# Side-chain swaps in a minibinder against fungal acireductone dioxygenase

A tryptophan near the C-terminus was the most distinctive residue of the site on the target, a fungal acireductone dioxygenase. It lay in a loop, near a strand and a helix bearing hydrophobic side chains. Every structure and every effect on binding described here was computed, and none was measured.

Target sequence: MVFYYFKNDGSGPTGENNSGIEVSVDELAKLGVIYGHMDLDEVDKVAVKRNYKNRDTVSISTETPNLDSLLSKFFEEHMHEDEEIRYVTNGEGYFDVRDNDNRWIRCRVGPKDLLILPANIWHRFTLTSTKSIKAVRLFQDEPKWVAIPRV

Starting binder, 92 residues: GFQELLDRILALDESSSREEALELYRELEDEFRRQARSPETFAELSDEELDHFRAAYRKMAEMLAYFLGEPAGIMAIFIGYNFVQQVEEERQ

The predicted pose of the binder on its target:
Amino acid sequence: MVFYYFKNDGSGPTGENNSGIEVSVDELAKLGVIYGHMDLDEVDKVAVKRNYKNRDTVSISTETPNLDSLLSKFFEEHMHEDEEIRYVTNGEGYFDVRDNDNRWIRCRVGPKDLLILPANIWHRFTLTSTKSIKAVRLFQDEPKWVAIPRV
Amino acid sequence: GFQELLDRILALDESSSREEALELYRELEDEFRRQARSPETFAELSDEELDHFRAAYRKMAEMLAYFLGEPAGIMAIFIGYNFVQQVEEERQ
Repeated sequence: MVFYYFKNDGSGPTGENNSGIEVSVDELAKLGVIYGHMDLDEVDKVAVKRNYKNRDTVSISTETPNLDSLLSKFFEEHMHEDEEIRYVTNGEGYFDVRDNDNRWIRCRVGPKDLLILPANIWHRFTLTSTKSIKAVRLFQDEPKWVAIPRV
Repeated sequence: GFQELLDRILALDESSSREEALELYRELEDEFRRQARSPETFAELSDEELDHFRAAYRKMAEMLAYFLGEPAGIMAIFIGYNFVQQVEEERQ
């Protein structure tokens, strides 16, 4: 798991786009973003503590129907009224979140990474250049599922 | 039940209302969440039941694209595709 300020380097959304300025886990925590690196049985304990009652598994790869359109949609800046909880089992991805100064922080996630985005944080998602991720999505009891785009 | 919901989705066409299509899609998403609590029951779906679901989510995507535009249809396809992948995994 690597966190840094995003800088558009011209390589496109799936490129590293690394400013060279690292962001610590403690800095992310001030934004309400929670990171852990753990086995799936530890994720189950987090789910009990945080009342995540539902889950599913998603895979995104070059085999995914309409991949380019789907990624374009996920990369639109948006927010949810629910927490967004993702545990990566395979592959990699980028979760970008806005900090309090409206700068993008890029979170590169890989296997055994748990990332929890708080409700109402502006964020976006894309794949790395490997174009593959498999993740468990966890949900609270009454998810609202409405993505609110930033206009 | 689940198979009855799929039949109602398959009965949609361009003469249906936008509101009916949205309600059926919400019901389908709610059913995915219910089933995700007991993924072992996904593994017990027959090949015929899974084919029934494939037909239904494709119809749902077509109707959402018709009533709401292509992005809604793409999301329905993604959700349906991931459901099928999860069922295939649980069968193994």

Each candidate was made from the best design so far, called the reference, and compared with it. All swaps were in the binder.

## Helix 2 and the starting contacts

The starting interface lay mostly on binder helix 5. Its Phe78 sat among target Ile60, Thr64, Leu70 and Phe74, its Asn82 hydrogen-bonded to the backbone of target Ser59, and its Glu89 formed a salt bridge with target Lys134.

R37Q/M75I ranked worse than the starting design. Binder Arg37, on helix 2, had hydrogen-bonded to target Asn54, and Met75, on helix 5, had rested against target Phe74. The swaps removed a charge and replaced a flexible chain with a branched one. The candidate could not be placed reliably on the target, and neither swap could be singled out.

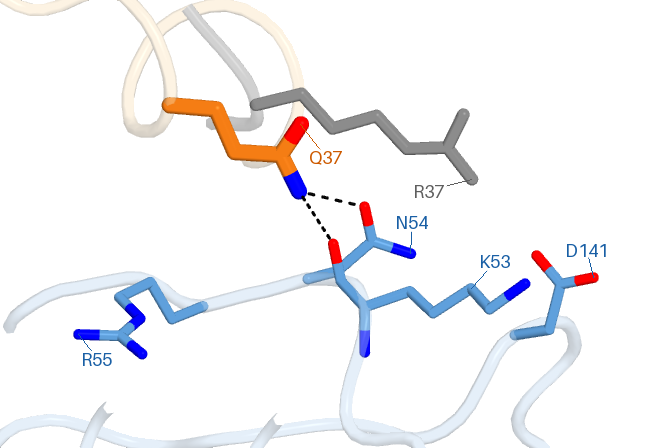
R37Q, with the old side chain in gray, the new one in orange, and target Lys53, Asn54, Arg55 and Asp141 in blue. Dashes in these pictures mark polar contacts in a single prediction; the text goes by what most predictions agree on, which may be fewer bonds.

With E31Q/R33N, predicted binding was improved, and this candidate became the reference. On helix 2, position 31 made no lasting contact before or after. Binder Arg33 had only grazed target Trp145, whereas Asn33 lay against target Pro143 and hydrogen-bonded to its backbone. Binder Leu22, Leu64 and Leu68 also gained contacts with target Ile148, Val146 and Pro149, respectively. The shorter amide may have let the surfaces approach more closely, although the swaps were not tested separately.

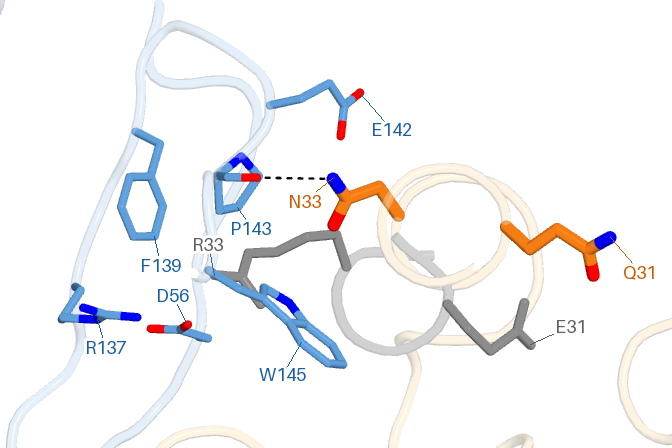
R33N and E31Q, shown with target residues including Glu142, Pro143 and Trp145.

## The target's strand and C-terminal segment

R18W/Q86Y ranked far worse. Binder Arg18, on helix 2, had only brushed target Pro149, but Gln86, on helix 5, had lain against target Thr57 and hydrogen-bonded to its backbone. No dependable complex emerged. A bulky ring may have fitted poorly against the strand, though the new tryptophan could also have been responsible.

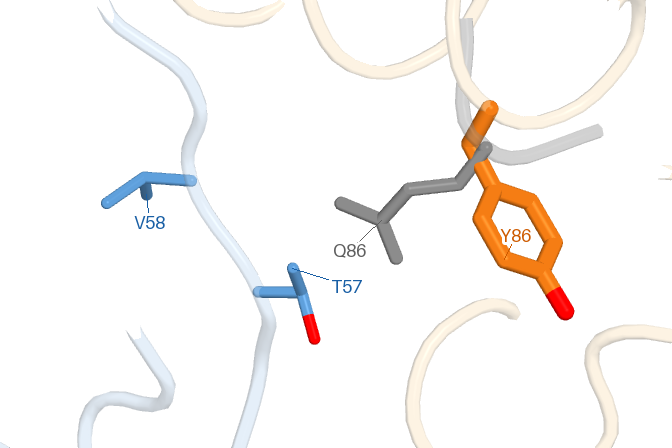
Q86Y beside target Thr57 and Val58.

The calculation disfavored Y25F/E89M. Binder Tyr25, on helix 2, had touched target Val146 and Ile148 and hydrogen-bonded to the Val146 backbone. Phenylalanine lacked the hydroxyl for that bond, and methionine lacked the charge with which binder Glu89 had paired with target Lys134. Either loss could have mattered, and the binding mode was left uncertain.

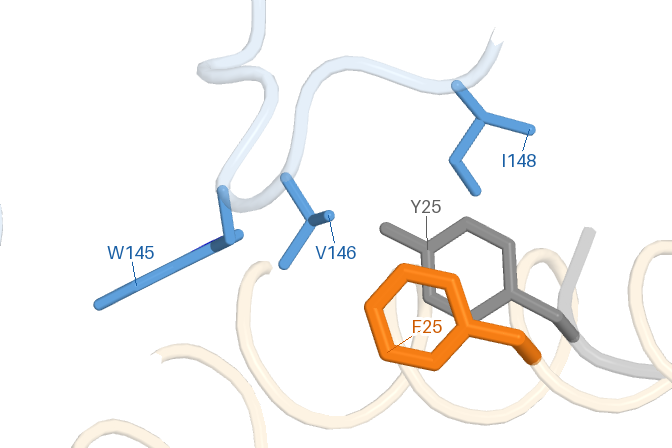
Y25F beside target Trp145, Val146 and Ile148.

## The helix 5 face and its surroundings

F32I/I77T/N82R was predicted to bind much more weakly. In the reference, binder Phe32 met target Trp145, binder Ile77 met target Pro65, and binder Asn82 touched target Val58 while bonding to the Ser59 backbone. The candidate had no well-defined position on the target. Loss of the ring on helix 2, or a long, charged arginine replacing the compact amide on helix 5, offered possible explanations.

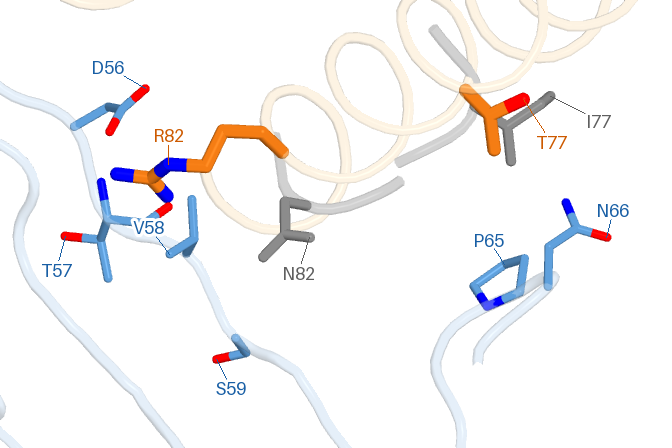
N82R and I77T laid onto the reference pose, with target Asp56 to Ser59, Pro65 and Asn66.

For F78A/Y81H, predicted binding was greatly reduced. Binder Phe78 had filled a largely hydrophobic patch formed by target Val58, Ile60, Thr64 and Leu70. Binder Tyr81 had covered target Pro65 and hydrogen-bonded to the Glu63 backbone. No reliable arrangement was found. Alanine probably left the patch unfilled, while the shorter histidine may have added to the loss.

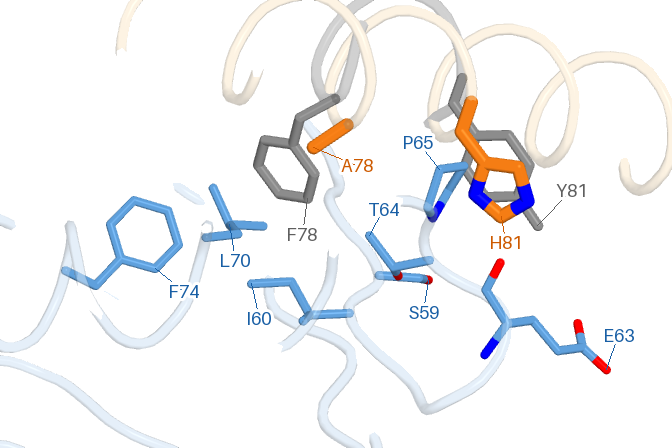
F78A and Y81H among target residues including Ile60, Glu63, Pro65 and Leu70.

Y25F/I77T left predicted binding essentially unchanged, and the reference was retained. Binder Phe25 still touched target Val146, although the hydrogen bond and the Ile148 contact were gone. Binder Thr77, branched like isoleucine, kept the contact with target Pro65. This tolerance suggested that E89M had caused the decline in Y25F/E89M, and that F32I or N82R had mattered more than I77T.

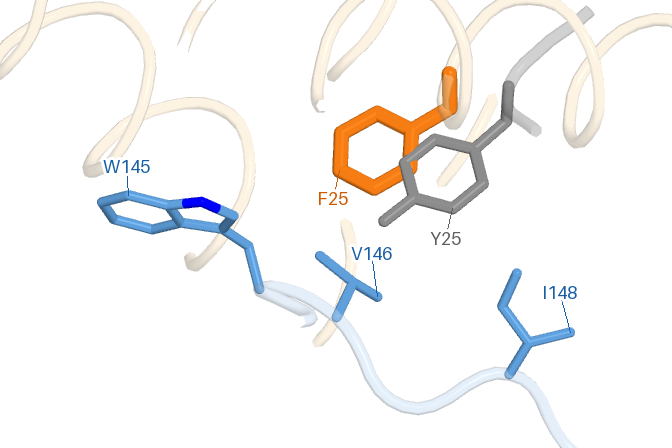
Y25F with target Trp145, Val146 and Ile148.

I74T/E89Q was strongly disfavored by the calculation. At opposite ends of the helix 5 face, binder Ile74 had contacted target Asn66 and Leu70, and binder Glu89 had paired with target Lys134. Threonine offered less hydrophobic surface and glutamine no charge, and the complex could not be modelled with confidence. Removal of the Glu89 charge had again accompanied a decline, though again alongside another swap.

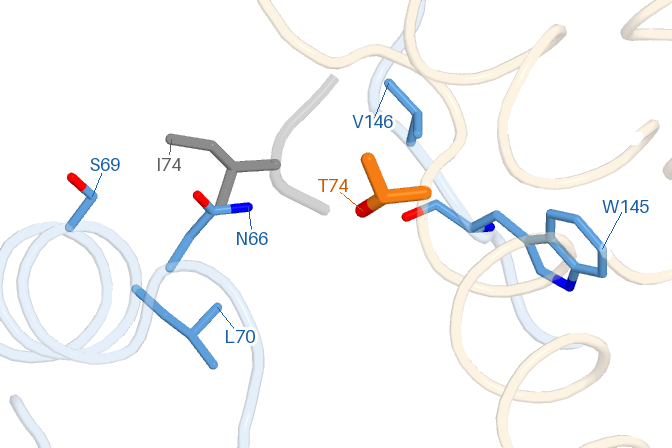
I74T laid onto the reference pose, with target residues including Asn66, Ser69 and Leu70.

## The loop around target Trp145

R18K/F32Y ranked about level with the reference and was not carried forward. Binder Lys18 gave up a marginal contact with target Pro149. Binder Tyr32 kept a ring against target Trp145 and also touched and hydrogen-bonded to Asp56, while binder Glu19 reached target Val151. However, binder Asn33 and Tyr81 lost their bonds to the target backbone, so gains and losses may have cancelled.

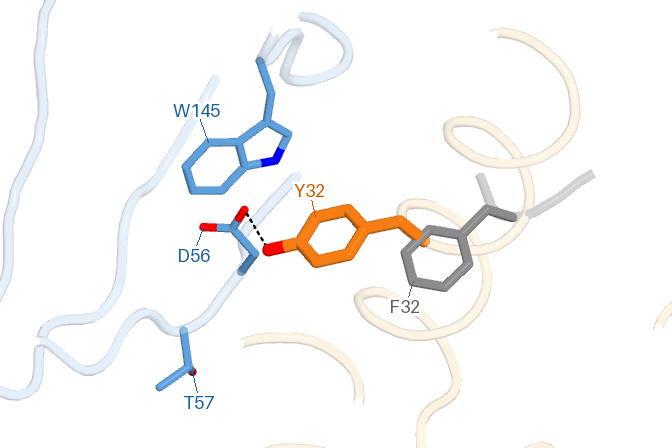
F32Y with target Asp56, Thr57 and Trp145, the earlier binder laid onto the new pose.

E29Q/R37Y ranked far worse. Binder Glu29 had hydrogen-bonded to the backbone of target Trp145, whereas binder Arg37 had no persistent contact in this reference. The candidate yielded no trustworthy complex. A neutral amide may have accepted that bond less well than a carboxylate, but an effect of the bulky tyrosine could not be excluded.

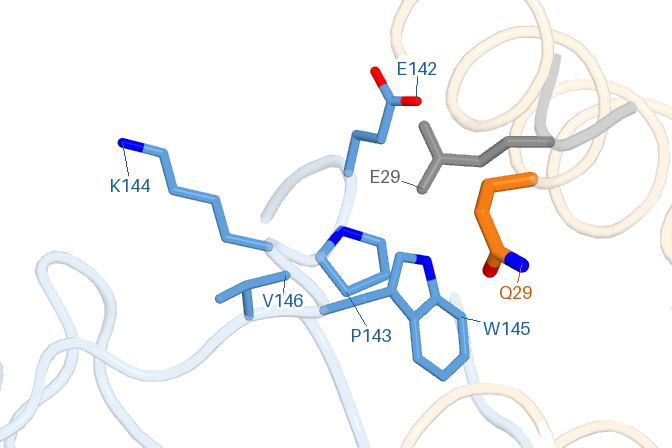
E29Q beside target Glu142 to Val146.

N33R/Q86R was predicted to bind more weakly. Binder Arg33 lay against target Glu142 and Pro143, and binder Arg86 against target Thr57, but neither reproduced the backbone hydrogen bond of the amide it replaced. Binder Leu64 also lost target Val146. Long, charged side chains appeared less suited than amides to these stretches of exposed backbone.

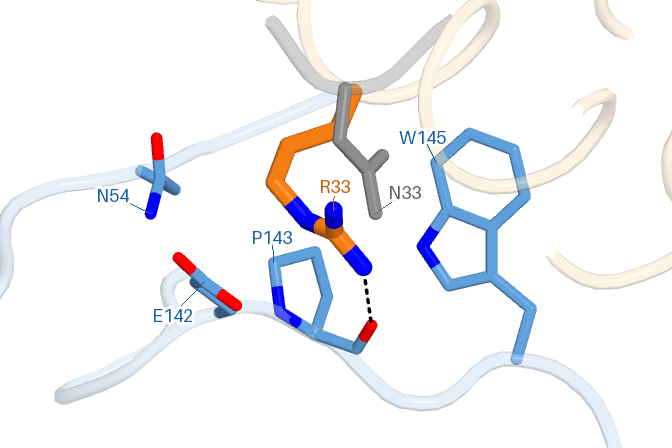
N33R with target Asn54, Glu142, Pro143 and Trp145.

## The strand edge and helix 4

Q85L/Q86N ranked far better and became the reference. On helix 5, Leu85 only skimmed target Ser59, as glutamine had, and Asn86 kept both the contact with target Thr57 and the bond to its backbone. The contact changes lay elsewhere. Binder Ala36 gained a backbone-to-backbone hydrogen bond with target Arg55 and touched Pro143, and binder Asn33 reached target Glu142. Meanwhile, binder Glu29 and Asn33 lost their bonds to the target backbone, and binder Met75 left target Phe74.

The shorter amide may have drawn the binder toward the strand, and leucine may have supported the helix. The contacts alone did not explain the size of the gain.

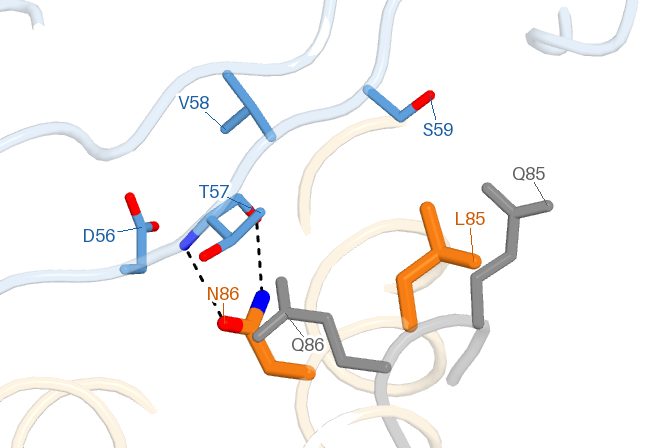
Q86N and Q85L along target Asp56 to Ser59.

Predicted binding was reduced by F32L/L64I. Binder Leu32 still met target Trp145, but Ile64, on helix 4, scarcely reached target Val146, which leucine had contacted. The backbone bonds from binder Ala36 and Arg37 to target Arg55 and Asn54 disappeared, although binder Met75 gained target Leu70 and Phe74. Side-chain shape therefore seemed to matter even when hydrophobic character was preserved.

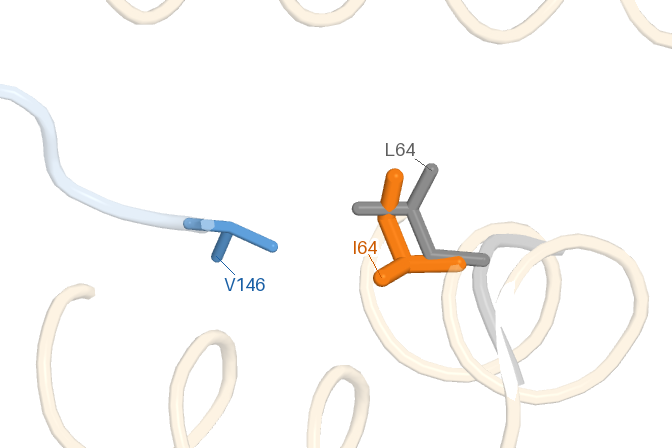
L64I beside target Val146.

The calculation strongly disfavored L68M/I74K/N86M. Binder Leu68, on helix 4, had rested on target Ile148 and Pro149. Lysine put a charge where binder Ile74 had met target Asn66 and Leu70, and methionine could not replace the side-chain bond from binder Asn86 to the target Thr57 backbone. Both were plausible liabilities, but no reliable model was obtained and the swaps could not be separated.

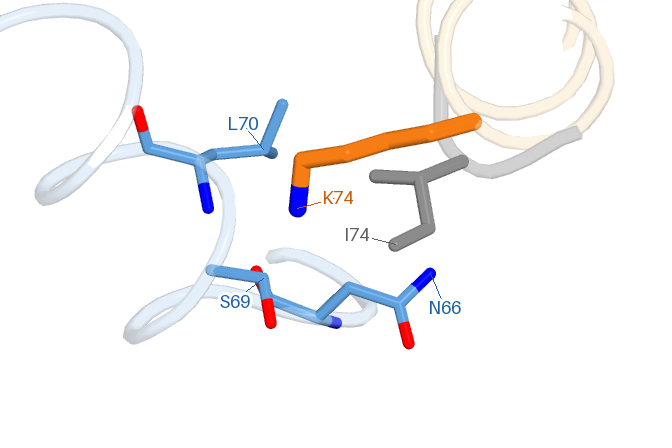
I74K laid onto the reference pose, with target Asn66, Ser69 and Leu70.

## The margins of the interface

L22I/R37V made little difference to predicted binding, and the reference stayed. Binder Ile22 touched target Ile148 as leucine had. With valine, binder position 37 lost its backbone bond to target Asn54, and neighboring Ala36 lost target Arg55 and Pro143. In apparent compensation, binder Glu29, Asn33 and Tyr81 bonded to the backbones of target Trp145, Pro143 and Glu63. Arginine at position 37 thus seemed dispensable here.

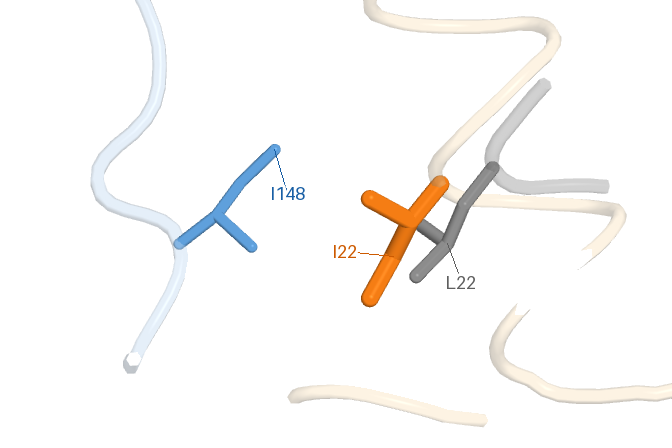
L22I beside target Ile148.

H52R/M60L/P71E was predicted to bind more tightly and was adopted as the reference. Positions 52 and 60 on helix 4 and position 71 on helix 5 had no stable target contact before or after, yet the binder shifted on the target. Binder Phe32 and Ala36 came against target Asp56, and binder Asn33 against target Pro143. Binder Leu22 left target Ile148, and binder Tyr25 left target Val146. Direct contacts of the swapped residues did not explain the gain, which may have come from altered packing or helix geometry within the binder.

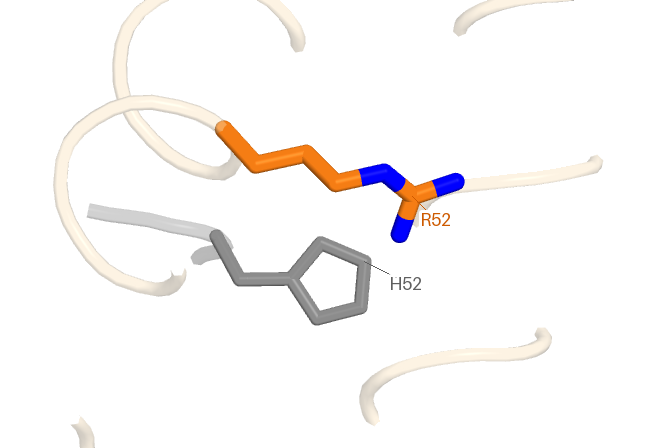
H52R, with no target residue close enough to be drawn.

## The hydrophobic center

F78Y/I79W ranked far worse. Binder Tyr78 retained target Ile60, Leu70 and Phe74 but lost Val58 and Thr64. Binder Trp79 kept isoleucine's contact with target Trp145 and extended to Arg137. The binder moved, parting its Phe32 and Ala36 from target Asp56 and its Met75 from target Trp145. New contacts, including a salt bridge from binder Glu71 to target Lys73, did not compensate. A hydroxyl in the hydrophobic patch, the bulk of the indole, or both may have disturbed the fit.

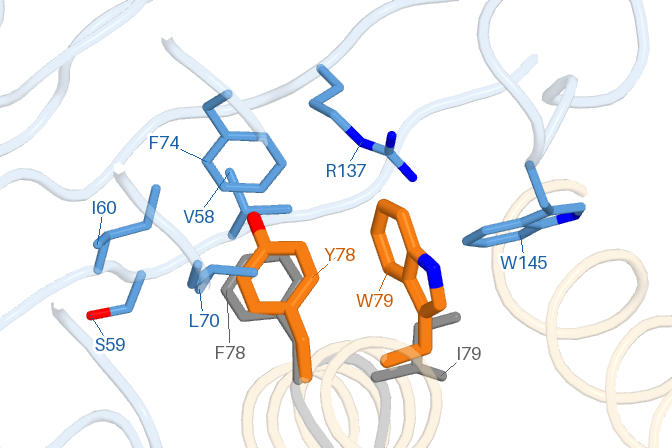
F78Y and I79W among target residues including Val58, Ile60, Leu70, Phe74, Arg137 and Trp145.

With F32A/M75L, predicted binding was reduced. Binder Ala32 still touched target Trp145 but no longer reached Asp56. Binder Leu75 met target Val146 in place of Lys73 and Trp145. Binder Glu71 paired with target Lys73, and binder Ile74 exchanged target Ser69 for Asn66. Thinner coverage of target Trp145 and Asp56 was a reasonable explanation, with either swap a possible contributor.

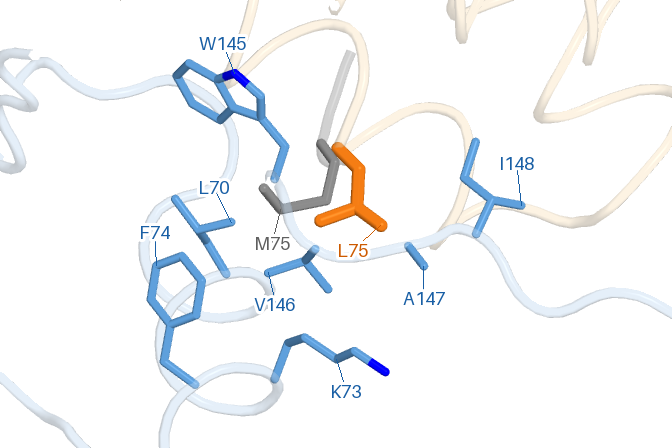
M75L with target residues including Lys73, Phe74, Trp145 and Val146.

## The complete interface

The best design carried E31Q/R33N, Q85L/Q86N and H52R/M60L/P71E. It ranked far better than the starting design, and its interface was predicted with confidence.

Final binder sequence: GFQELLDRILALDESSSREEALELYRELEDQFNRQARSPETFAELSDEELDRFRAAYRKLAEMLAYFLGEEAGIMAIFIGYNFVLNVEEERQ

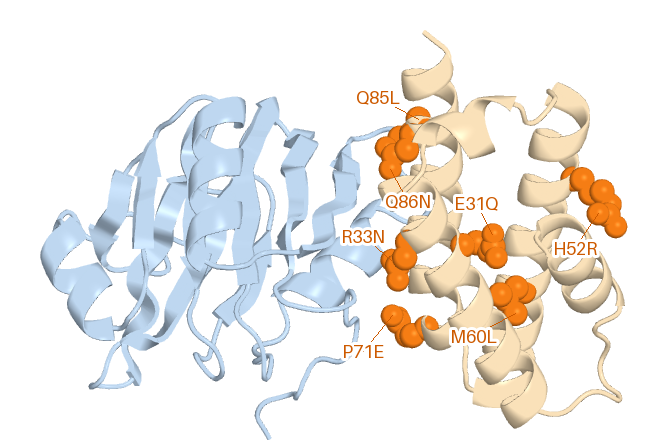
The final complex, with the target in pale blue, the binder in pale orange, and side chains that differ from the start as orange spheres.

The predictions favored a binder whose helix 5 combined a hydrophobic center with polar contacts along the target strand. Binder Phe78 occupied the patch formed by target Val58, Ile60, Thr64, Leu70 and Phe74. Beside it, binder Ile74 met target Leu70, and binder Ile77 and Tyr81 covered target Pro65, with threonine tolerated at position 77. Short amides at binder positions 82 and 86 bonded to the backbones of target Ser59 and Thr57, and an acidic residue at binder position 89 paired with target Lys134.

Around target Trp145, the favored arrangement used binder Glu29, Phe32, Met75 and Ile79, with binder Asn33 against target Pro143 and the small binder Ala36 against target Asp56. Binder position 32 accepted phenylalanine or tyrosine, whereas every candidate without a ring there ranked lower.

The calculation also disfavored candidates that put long or bulky side chains in place of the amides at binder positions 33, 82 and 86, made position 74 polar, neutralized Glu89, or replaced Met75 or Phe78. Because swaps were always made together, these preferences remained inferences. Taken together, the predictions favored closely fitted hydrophobic side chains at the center, compact amides against exposed target backbone, and a complementary charge at the edge.